# Side-chain swaps in a minibinder against inactive tyrosine-protein kinase 7

Target, inactive tyrosine-protein kinase 7 from Araneoidea (possibly a single domain): MKYLVAIFCLILLVKADQDSLFFSPQPEDVTAMEGFPAELKCGASEKENVTIYWTLDGQRVENDTRRYMGGSNLLISRVSLLYDIGEFKCVATNVTSGRSIVSRGAQINILCE

Starting binder, 63 residues: LERIKKMLRTVRKRYVALEKMEKSSSSSGNSKLIKKMMRMLKRIMEILKYMYIYYYKLEQQNN

The predicted pose of the binder on its target:
Amino acid sequence: MKYLVAIFCLILLVKADQDSLFFSPQPEDVTAMEGFPAELKCGASEKENVTIYWTLDGQRVENDTRRYMGGSNLLISRVSLLYDIGEFKCVATNVTSGRSIVSRGAQINILCE
Amino acid sequence: LERIKKMLRTVRKRYVALEKMEKSSSSSGNSKLIKKMMRMLKRIMEILKYMYIYYYKLEQQNN
């Protein structure tokens, strides 16, 4: 009994001291044909107090009917060579601390025809 | 092929920046100029797209 409480307290203290934010998973390159759907996956190690958005070449991707968020993932209903070419990154922000992390870059390998 | 991709991304970046300026503009004169520049950039992007597809298909022929 006494040692179980101490173990729980140590686990809680370690959990409270682990205010680390990292990506799990990091986004990876995907292959998709123009005009067909694609999905870029990204997740944060913390689910609470974290907001996620995507950038393309450093510009925030806004939600619309073609490109939108499904949870933390970026969903593209119809891949466009003009608008989806480039380097996507996931940005996670802890809303409590205001700290932000940026993922590795990922590209859509867009197949034509 | 990589060079055309870089040119597309650069022109798109400028197009998006102009779009933001247009939305914040209250002057109809400035809005008209911005719209003319956006149309020119869009035409450049279409030309680059056709060049990309052309060279993409050439690379597919060479494996």

The target site comprises a helical stretch (L81, L82, Y83, D84), strand residues (L56, N109, I110, L111) and loops (E34, D57, I85, G86, E87, Q107, C112). The binder meets it with two helices, the first near target D57 and I85 and the second near target L81 and C112.

All structures and binding effects described here are computed, not measured. Each design is built from, and compared with, the parent sequence, meaning the best so far. Swaps always refer to the binder, and target residues are labelled as such.

## Design 1: R9Y/K13I/K49A/K57Q

R9 forms a salt bridge with target D57 and lies against target I85 and G86. K13 grazes target Q59, while K49 and K57 rest on target L82 and E113, respectively. The predicted effect of these swaps is to reduce binding sharply. No reliable pose emerges. Tyrosine cannot replace the charge of R9, a plausible cause, although three lysines go with it.

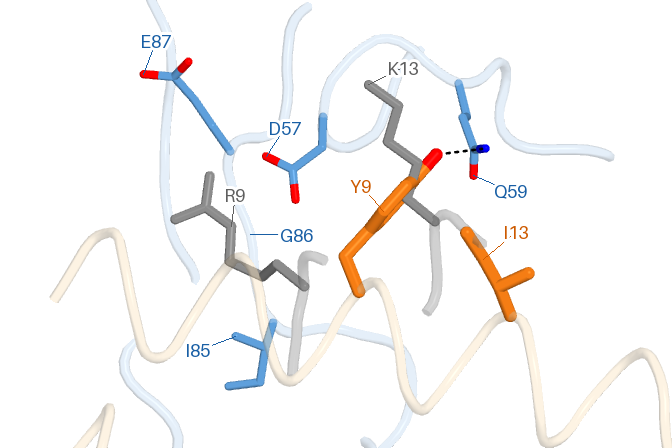
R9Y and K13I near target D57, Q59 and I85, with old side chains gray, new ones orange and target residues blue. Dashes in these pictures mark polar contacts in a single prediction; the text counts only contacts that most of the models share.

## Design 2: L8F/R9F/R12Y/E46Y

R12 pairs with target D57, contacts target L56, Y83 and I85, and hydrogen-bonds to the target backbone at L82, Y83 and I85. R9 shares that aspartate, and L8 and E46 brush target L82. Predicted recognition is far poorer than in the parent sequence, and the placement is uncertain. Aromatic rings probably cannot reproduce the polar network of the two arginines.

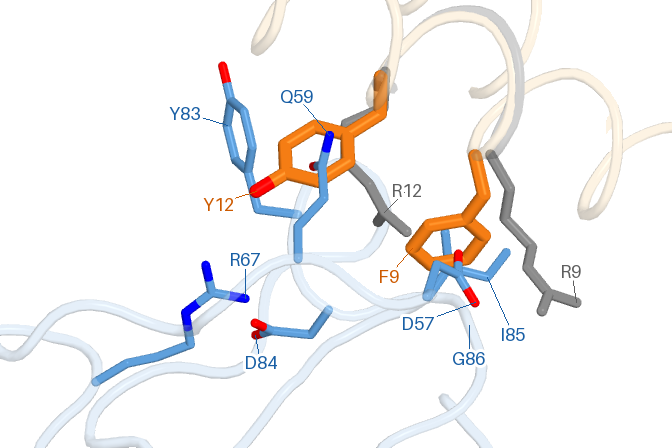
R12Y and R9F, overlaid on the parent pose, near target D57, Y83 and I85.

## Design 3: V16S/K36A/K42M/Y56S

V16 touches target Q59, K42 hydrogen-bonds to target Y83, and Y56 covers target L111 and C112. K36 has no lasting partner. Association is predicted to be disfavored relative to the parent sequence, with no dependable geometry. Serine is too small to cover the leucine as a ring does, which may contribute.

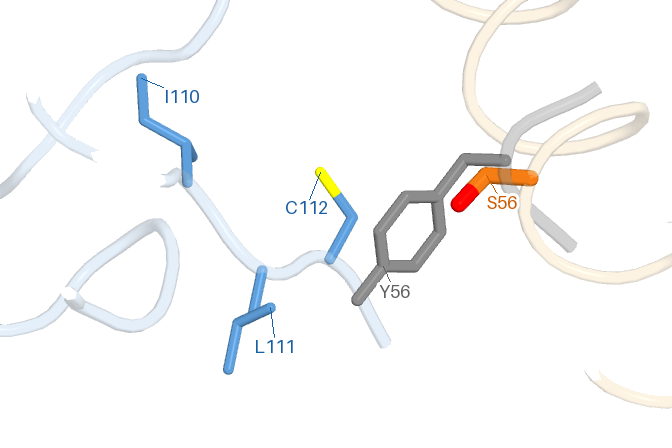
Y56S beside target I110, L111 and C112.

## Design 4: K5Y/L8Y/K13H/K57R

K5 lies against target I85, and L8 skims target L82 and I85. K13 and K57 sit by target Q59 and E113, respectively. In the model, association seems to deteriorate greatly, leaving the new contacts unresolved. Two tyrosines a helical turn apart might crowd target I85, but the old contacts offer no clear explanation.

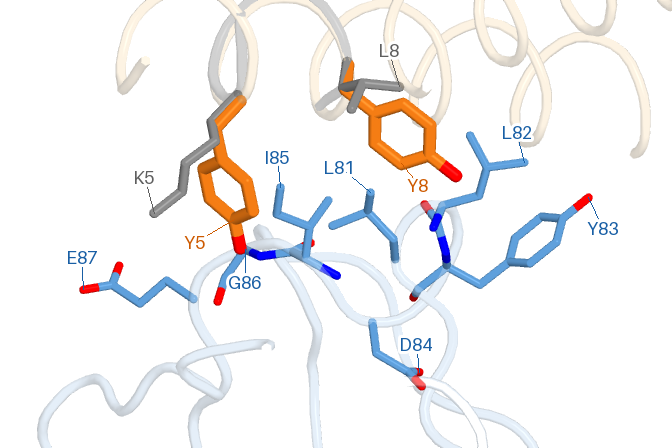
K5Y and L8Y, overlaid on the parent pose, near target L81, L82 and I85.

## Design 5: M7E/K13I/K42M/Y56V

M7 makes no persistent contact, K13 just reaches target Q59, K42 bonds to target Y83, and Y56 rests on target L111 and C112. These swaps should, by prediction, weaken binding. The binder has no well-defined position. This design shares both K42M and the loss of Y56 with design 3, so the two possible causes cannot yet be separated.

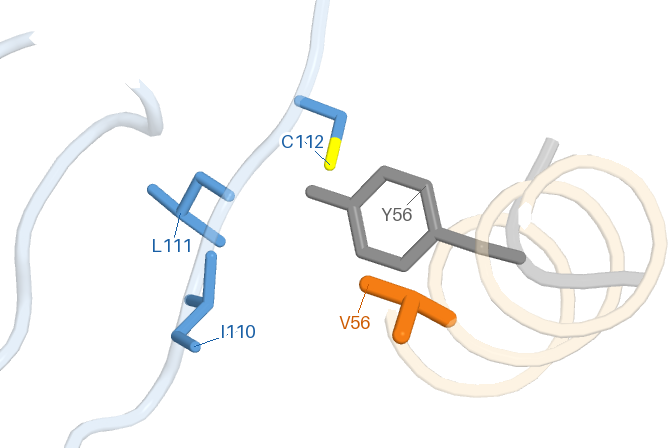
Y56V beside target I110, L111 and C112.

## Design 6: R12F/M45I/K49M/Y56E

R12 bridges target D57 and the nearby backbone. M45 grazes target L82, K49 leans on it, and Y56 covers target L111 and C112. The modelled effect is a large reduction in binding, without a trustworthy pose. Phenylalanine offers none of arginine's hydrogen bonds, and glutamate brings charge to a nonpolar contact, so either could be costly.

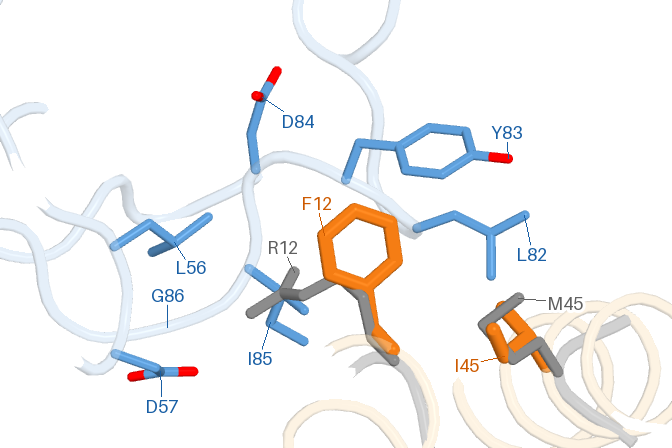
R12F and M45I, overlaid on the parent pose, near target D57, L82 and I85.

## Design 7: K5D/R9Q/I53W/Y56L

K5 and R9 both contact target I85, with R9 also pairing with target D57. I53 meets target L81, and Y56 meets target L111 and C112. Computed recognition falls well below that of the parent sequence, and no arrangement is convincing. The first helix loses two positive charges and gains a negative one, likely a poor match for target D57 and E87.

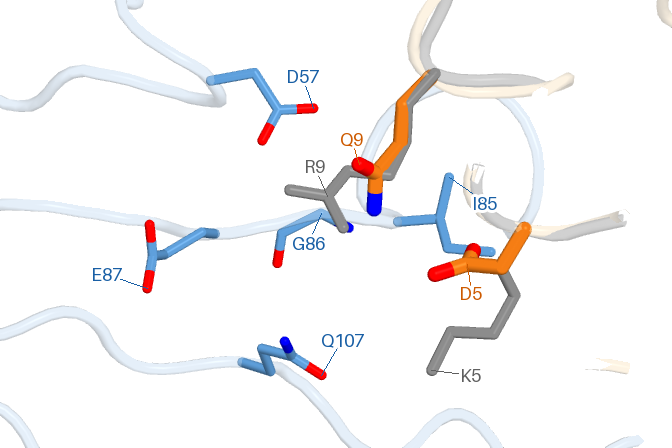
R9Q and K5D, overlaid on the parent pose, near target D57, I85 and E87.

## Design 8: R9Y/R12Y/M45W/I53M

R9 and R12 supply both salt bridges to target D57. M45 lightly touches target L82, and I53 sits against target L81. Association is predicted to be strongly disfavored, and the complex is poorly defined. As in design 2, the aspartate loses both partners, which could mask any effect of the second-helix swaps.

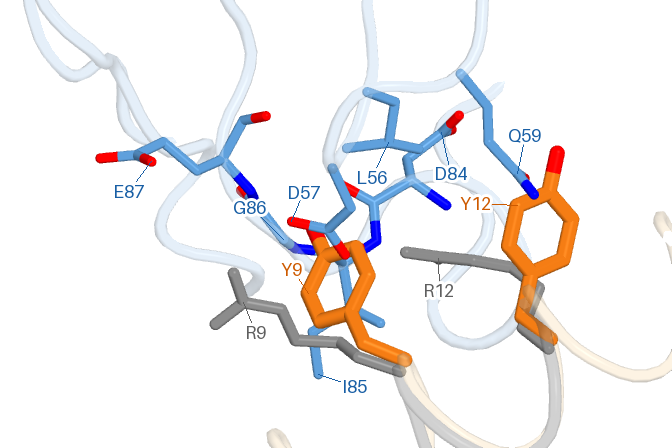
R12Y and R9Y, overlaid on the parent pose, near target L56, D57 and I85.

## Design 9: R9H/Y52M/Y56V/K57R

R9 pairs with target D57. Y52 spans target L81 and C112, Y56 adjoins target L111 and C112, and K57 touches target E113. Modelled association seems to worsen markedly, and the new side chains cannot be placed with certainty. Histidine is shorter than arginine and mostly neutral, and two rings are removed, so both helices may lose their hold.

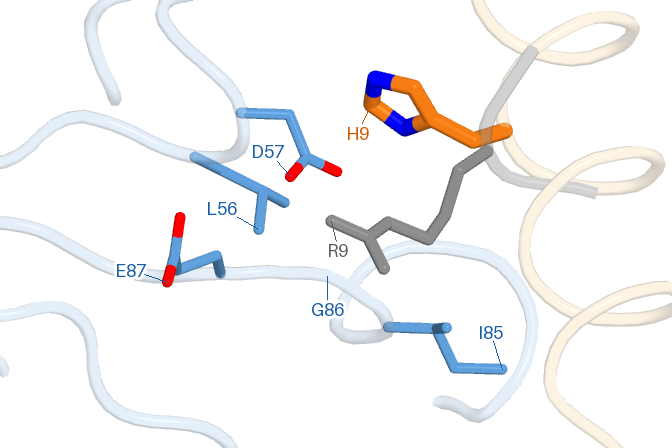
R9H near target D57, I85 and G86.

## Design 10: L8G/K49E/Y52H/Y56N

L8 and K49 border target L82, while Y52 and Y56 together cover target L81, L111 and C112. These swaps are expected to make binding much weaker. No credible pose is found. Smaller, more polar replacements probably cover this patch poorly. Glycine may also destabilize the first helix, and E49 could repel target E34.

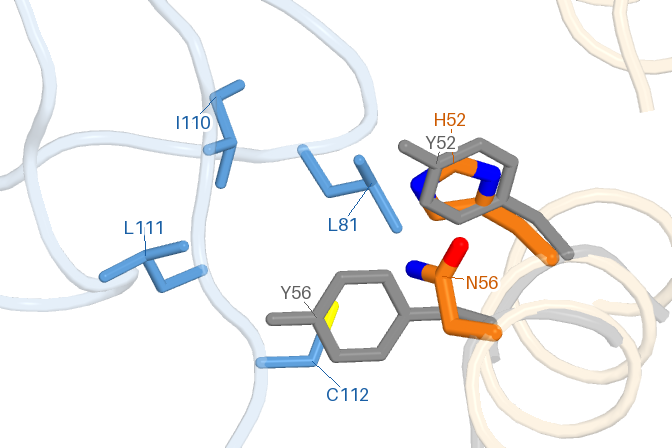
Y56N and Y52H, overlaid on the parent pose, near target L81, L111 and C112.

## Design 11: L8F/R9A/K42R/Y56I

L8 skims target L82 and I85, R9 pairs with target D57, K42 bonds to target Y83, and Y56 covers target L111 and C112. The computed effect is to reduce binding greatly, with the orientation left in doubt. Alanine gives up both the salt bridge and the long side chain that lay along target I85, a likely part of the loss.

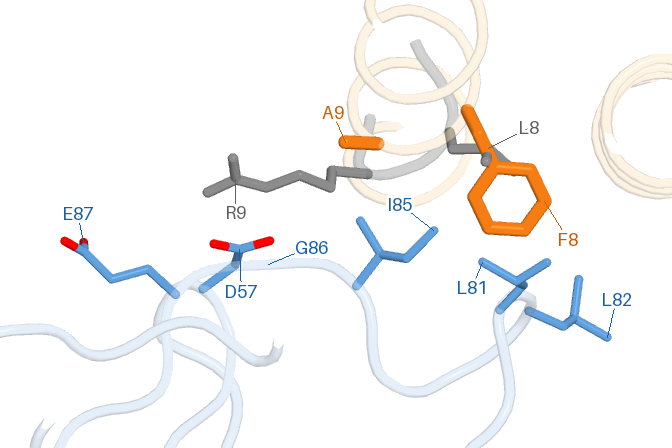
R9A and L8F near target D57, L82 and I85.

## Design 12: L8I/K20R/K42M/K49R

L8 skims target L82 and I85, K20 has no stable partner, K42 hydrogen-bonds to target Y83, and K49 leans on target L82. Predicted recognition is improved over the parent sequence, and this design replaces it.

R49 gains a salt bridge to target E34 and lies against target L81 and L82. I8 settles onto target L82, and R20 hydrogen-bonds to target Q59, which V16 no longer contacts. M42 only brushes target Y83. Arginine's longer reach plausibly helps at 49, though no swap is isolated. K42M is evidently tolerated here, shifting suspicion in designs 3 and 5 toward the loss of Y56.

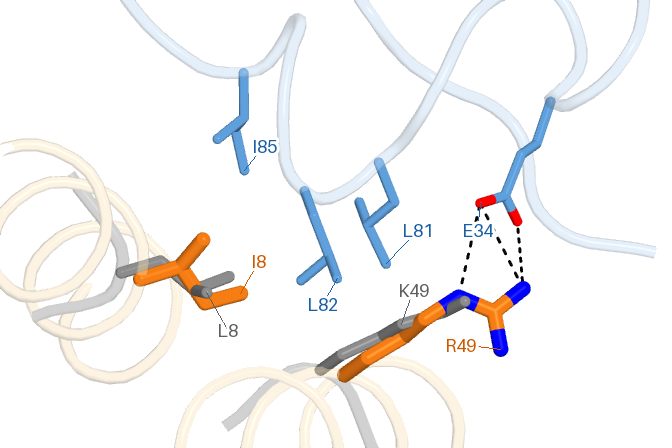
K49R and L8I near target E34, L81, L82 and I85.

## Design 13: I8V/E46M/R49Y/Y52T

I8 contacts target L82, which E46 grazes. R49 links target E34, L81 and L82, and Y52 spans target L81 and C112. Association is predicted to be heavily disfavored relative to the new parent sequence, with no reliable structure. Losing the salt bridge while shrinking two side chains that cover the leucines may account for this.

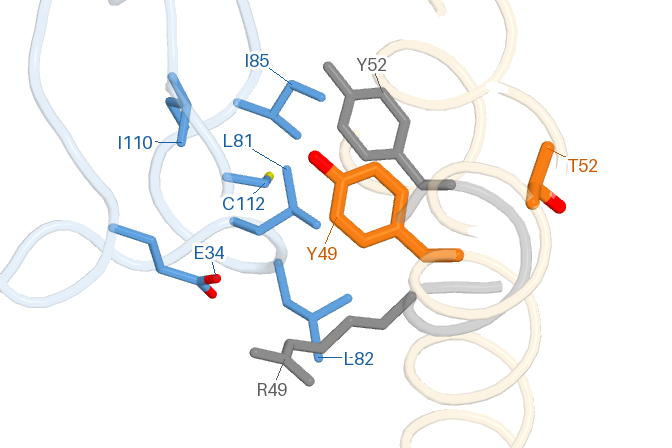
R49Y and Y52T, overlaid on the parent pose, near target E34, L81 and C112.

## Design 14: R9Q/R20Y/R49A/Y56F

R9 and R49 pair with target D57 and E34, respectively, and R20 bonds to target Q59. Y56 covers target L111 and C112 and hydrogen-bonds to the latter's backbone. Computed association seems to deteriorate severely, and the contacts remain undetermined. Removing two salt bridges is the likeliest cause, so the design says little about phenylalanine at 56.

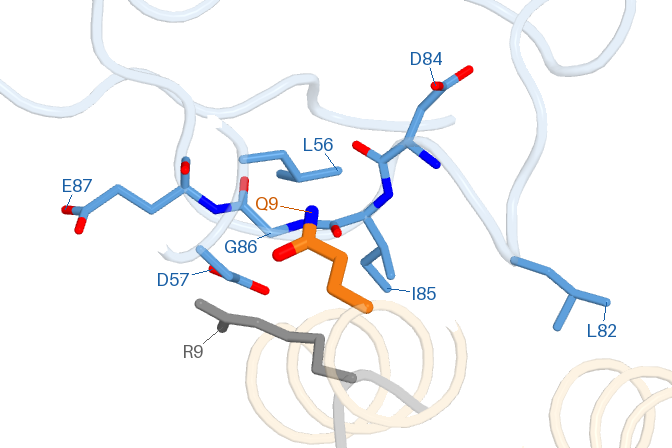
R9Q, overlaid on the parent pose, near target D57, I85 and G86.

## Design 15: S26A/M45F/I53V/Q60L

M45 rests on target L82, and I53 lightly touches target L81 and C112. Neither S26, in a loop, nor Q60 has a lasting target contact. These swaps should make binding much tighter, according to the prediction, and the design becomes the parent sequence.

F45 covers target L81 and L82, and V53 fits against target C112, while A26 and L60 remain without partners. I8 extends to target L81 and I85, and R12 gains side-chain contact with target L82. R49 gives up its contact with target L82, and Y56 with target C112. A flat ring across two leucines plausibly buries more nonpolar surface, but the credit belongs to the four swaps jointly.

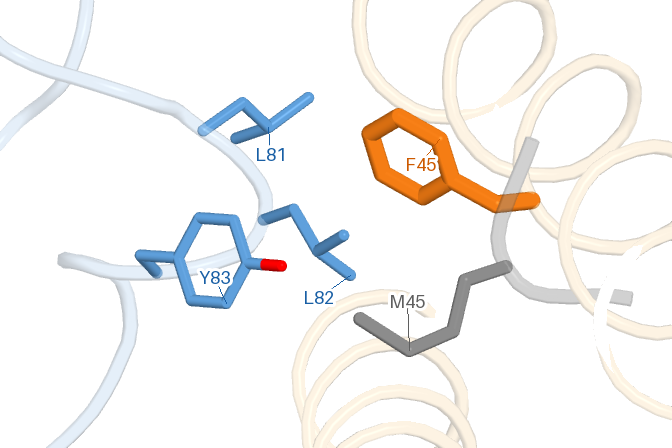
M45F beside target L81, L82 and Y83.

## Design 16: K5R/I8V/R12E/E19V

K5 contacts target I85 and hydrogen-bonds to target Q107. I8 meets target L81, L82 and I85, R12 binds target D57 and the nearby backbone, and E19 has no steady partner. The predicted effect is a steep reduction in binding, with no dependable pose. Glutamate at 12 would likely repel the aspartate and cannot donate arginine's hydrogen bonds.

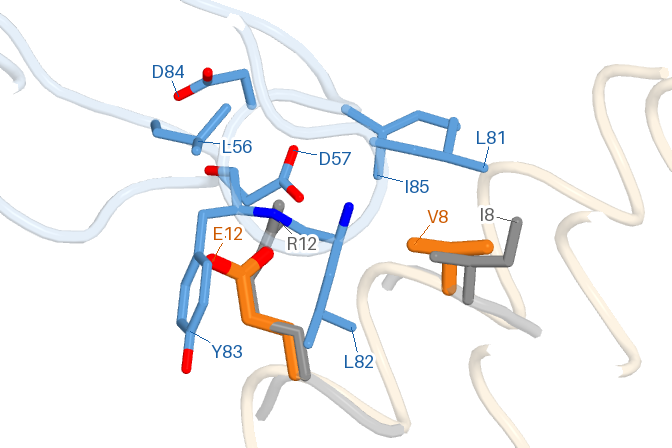
R12E and I8V, overlaid on the parent pose, near target D57, L82 and I85.

## The resulting binder

Design 15 is the best overall, carrying L8I/K20R/K42M/K49R and S26A/M45F/I53V/Q60L. Its modelled interface is well defined, and it is predicted to bind far better than the starting binder.

Final sequence: LERIKKMIRTVRKRYVALERMEKSSASSGNSKLIKKMMRMLMRIFEILRYMYVYYYKLELQNN

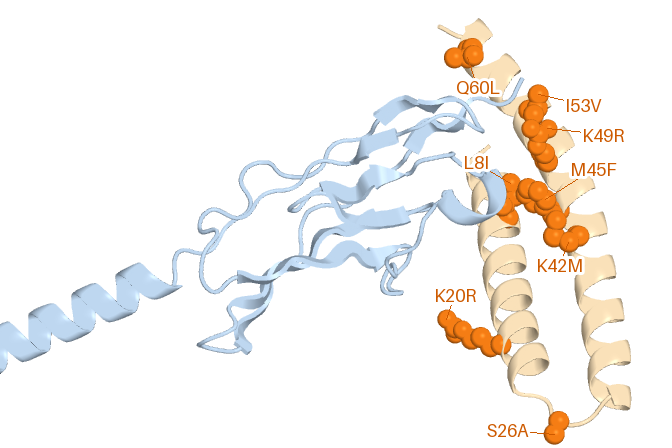
The final complex, with the target pale blue, the binder pale orange and side chains that differ from the start as orange spheres.

## What the predictions favor

On the first helix, the predictions favor arginine at 9 and 12. Both pair with target D57, and R12 also hydrogen-bonds to the target backbone. Every design replacing either fares far worse. K5 adds contacts with target I85 and Q107.

Target L81, L82 and I85 appear to want nonpolar cover, supplied by I8, M42 and F45. At the edge of this patch, R49 lies along target L81 and pairs with target E34. Farther along, the predictions favor Y52, which touches target L81 and C112 and bonds to the backbone of target I110, a compact V53 against target C112, and Y56 over target L111.

The changes to avoid are neutral or acidic residues at 9, 12 and 49, and loss of either tyrosine at 52 or 56. Added bulk is no general remedy, since aromatic residues at 8, 9 and 12 occur only in designs predicted to bind much more weakly. Because the swaps always come in groups, these preferences remain inferences from combinations.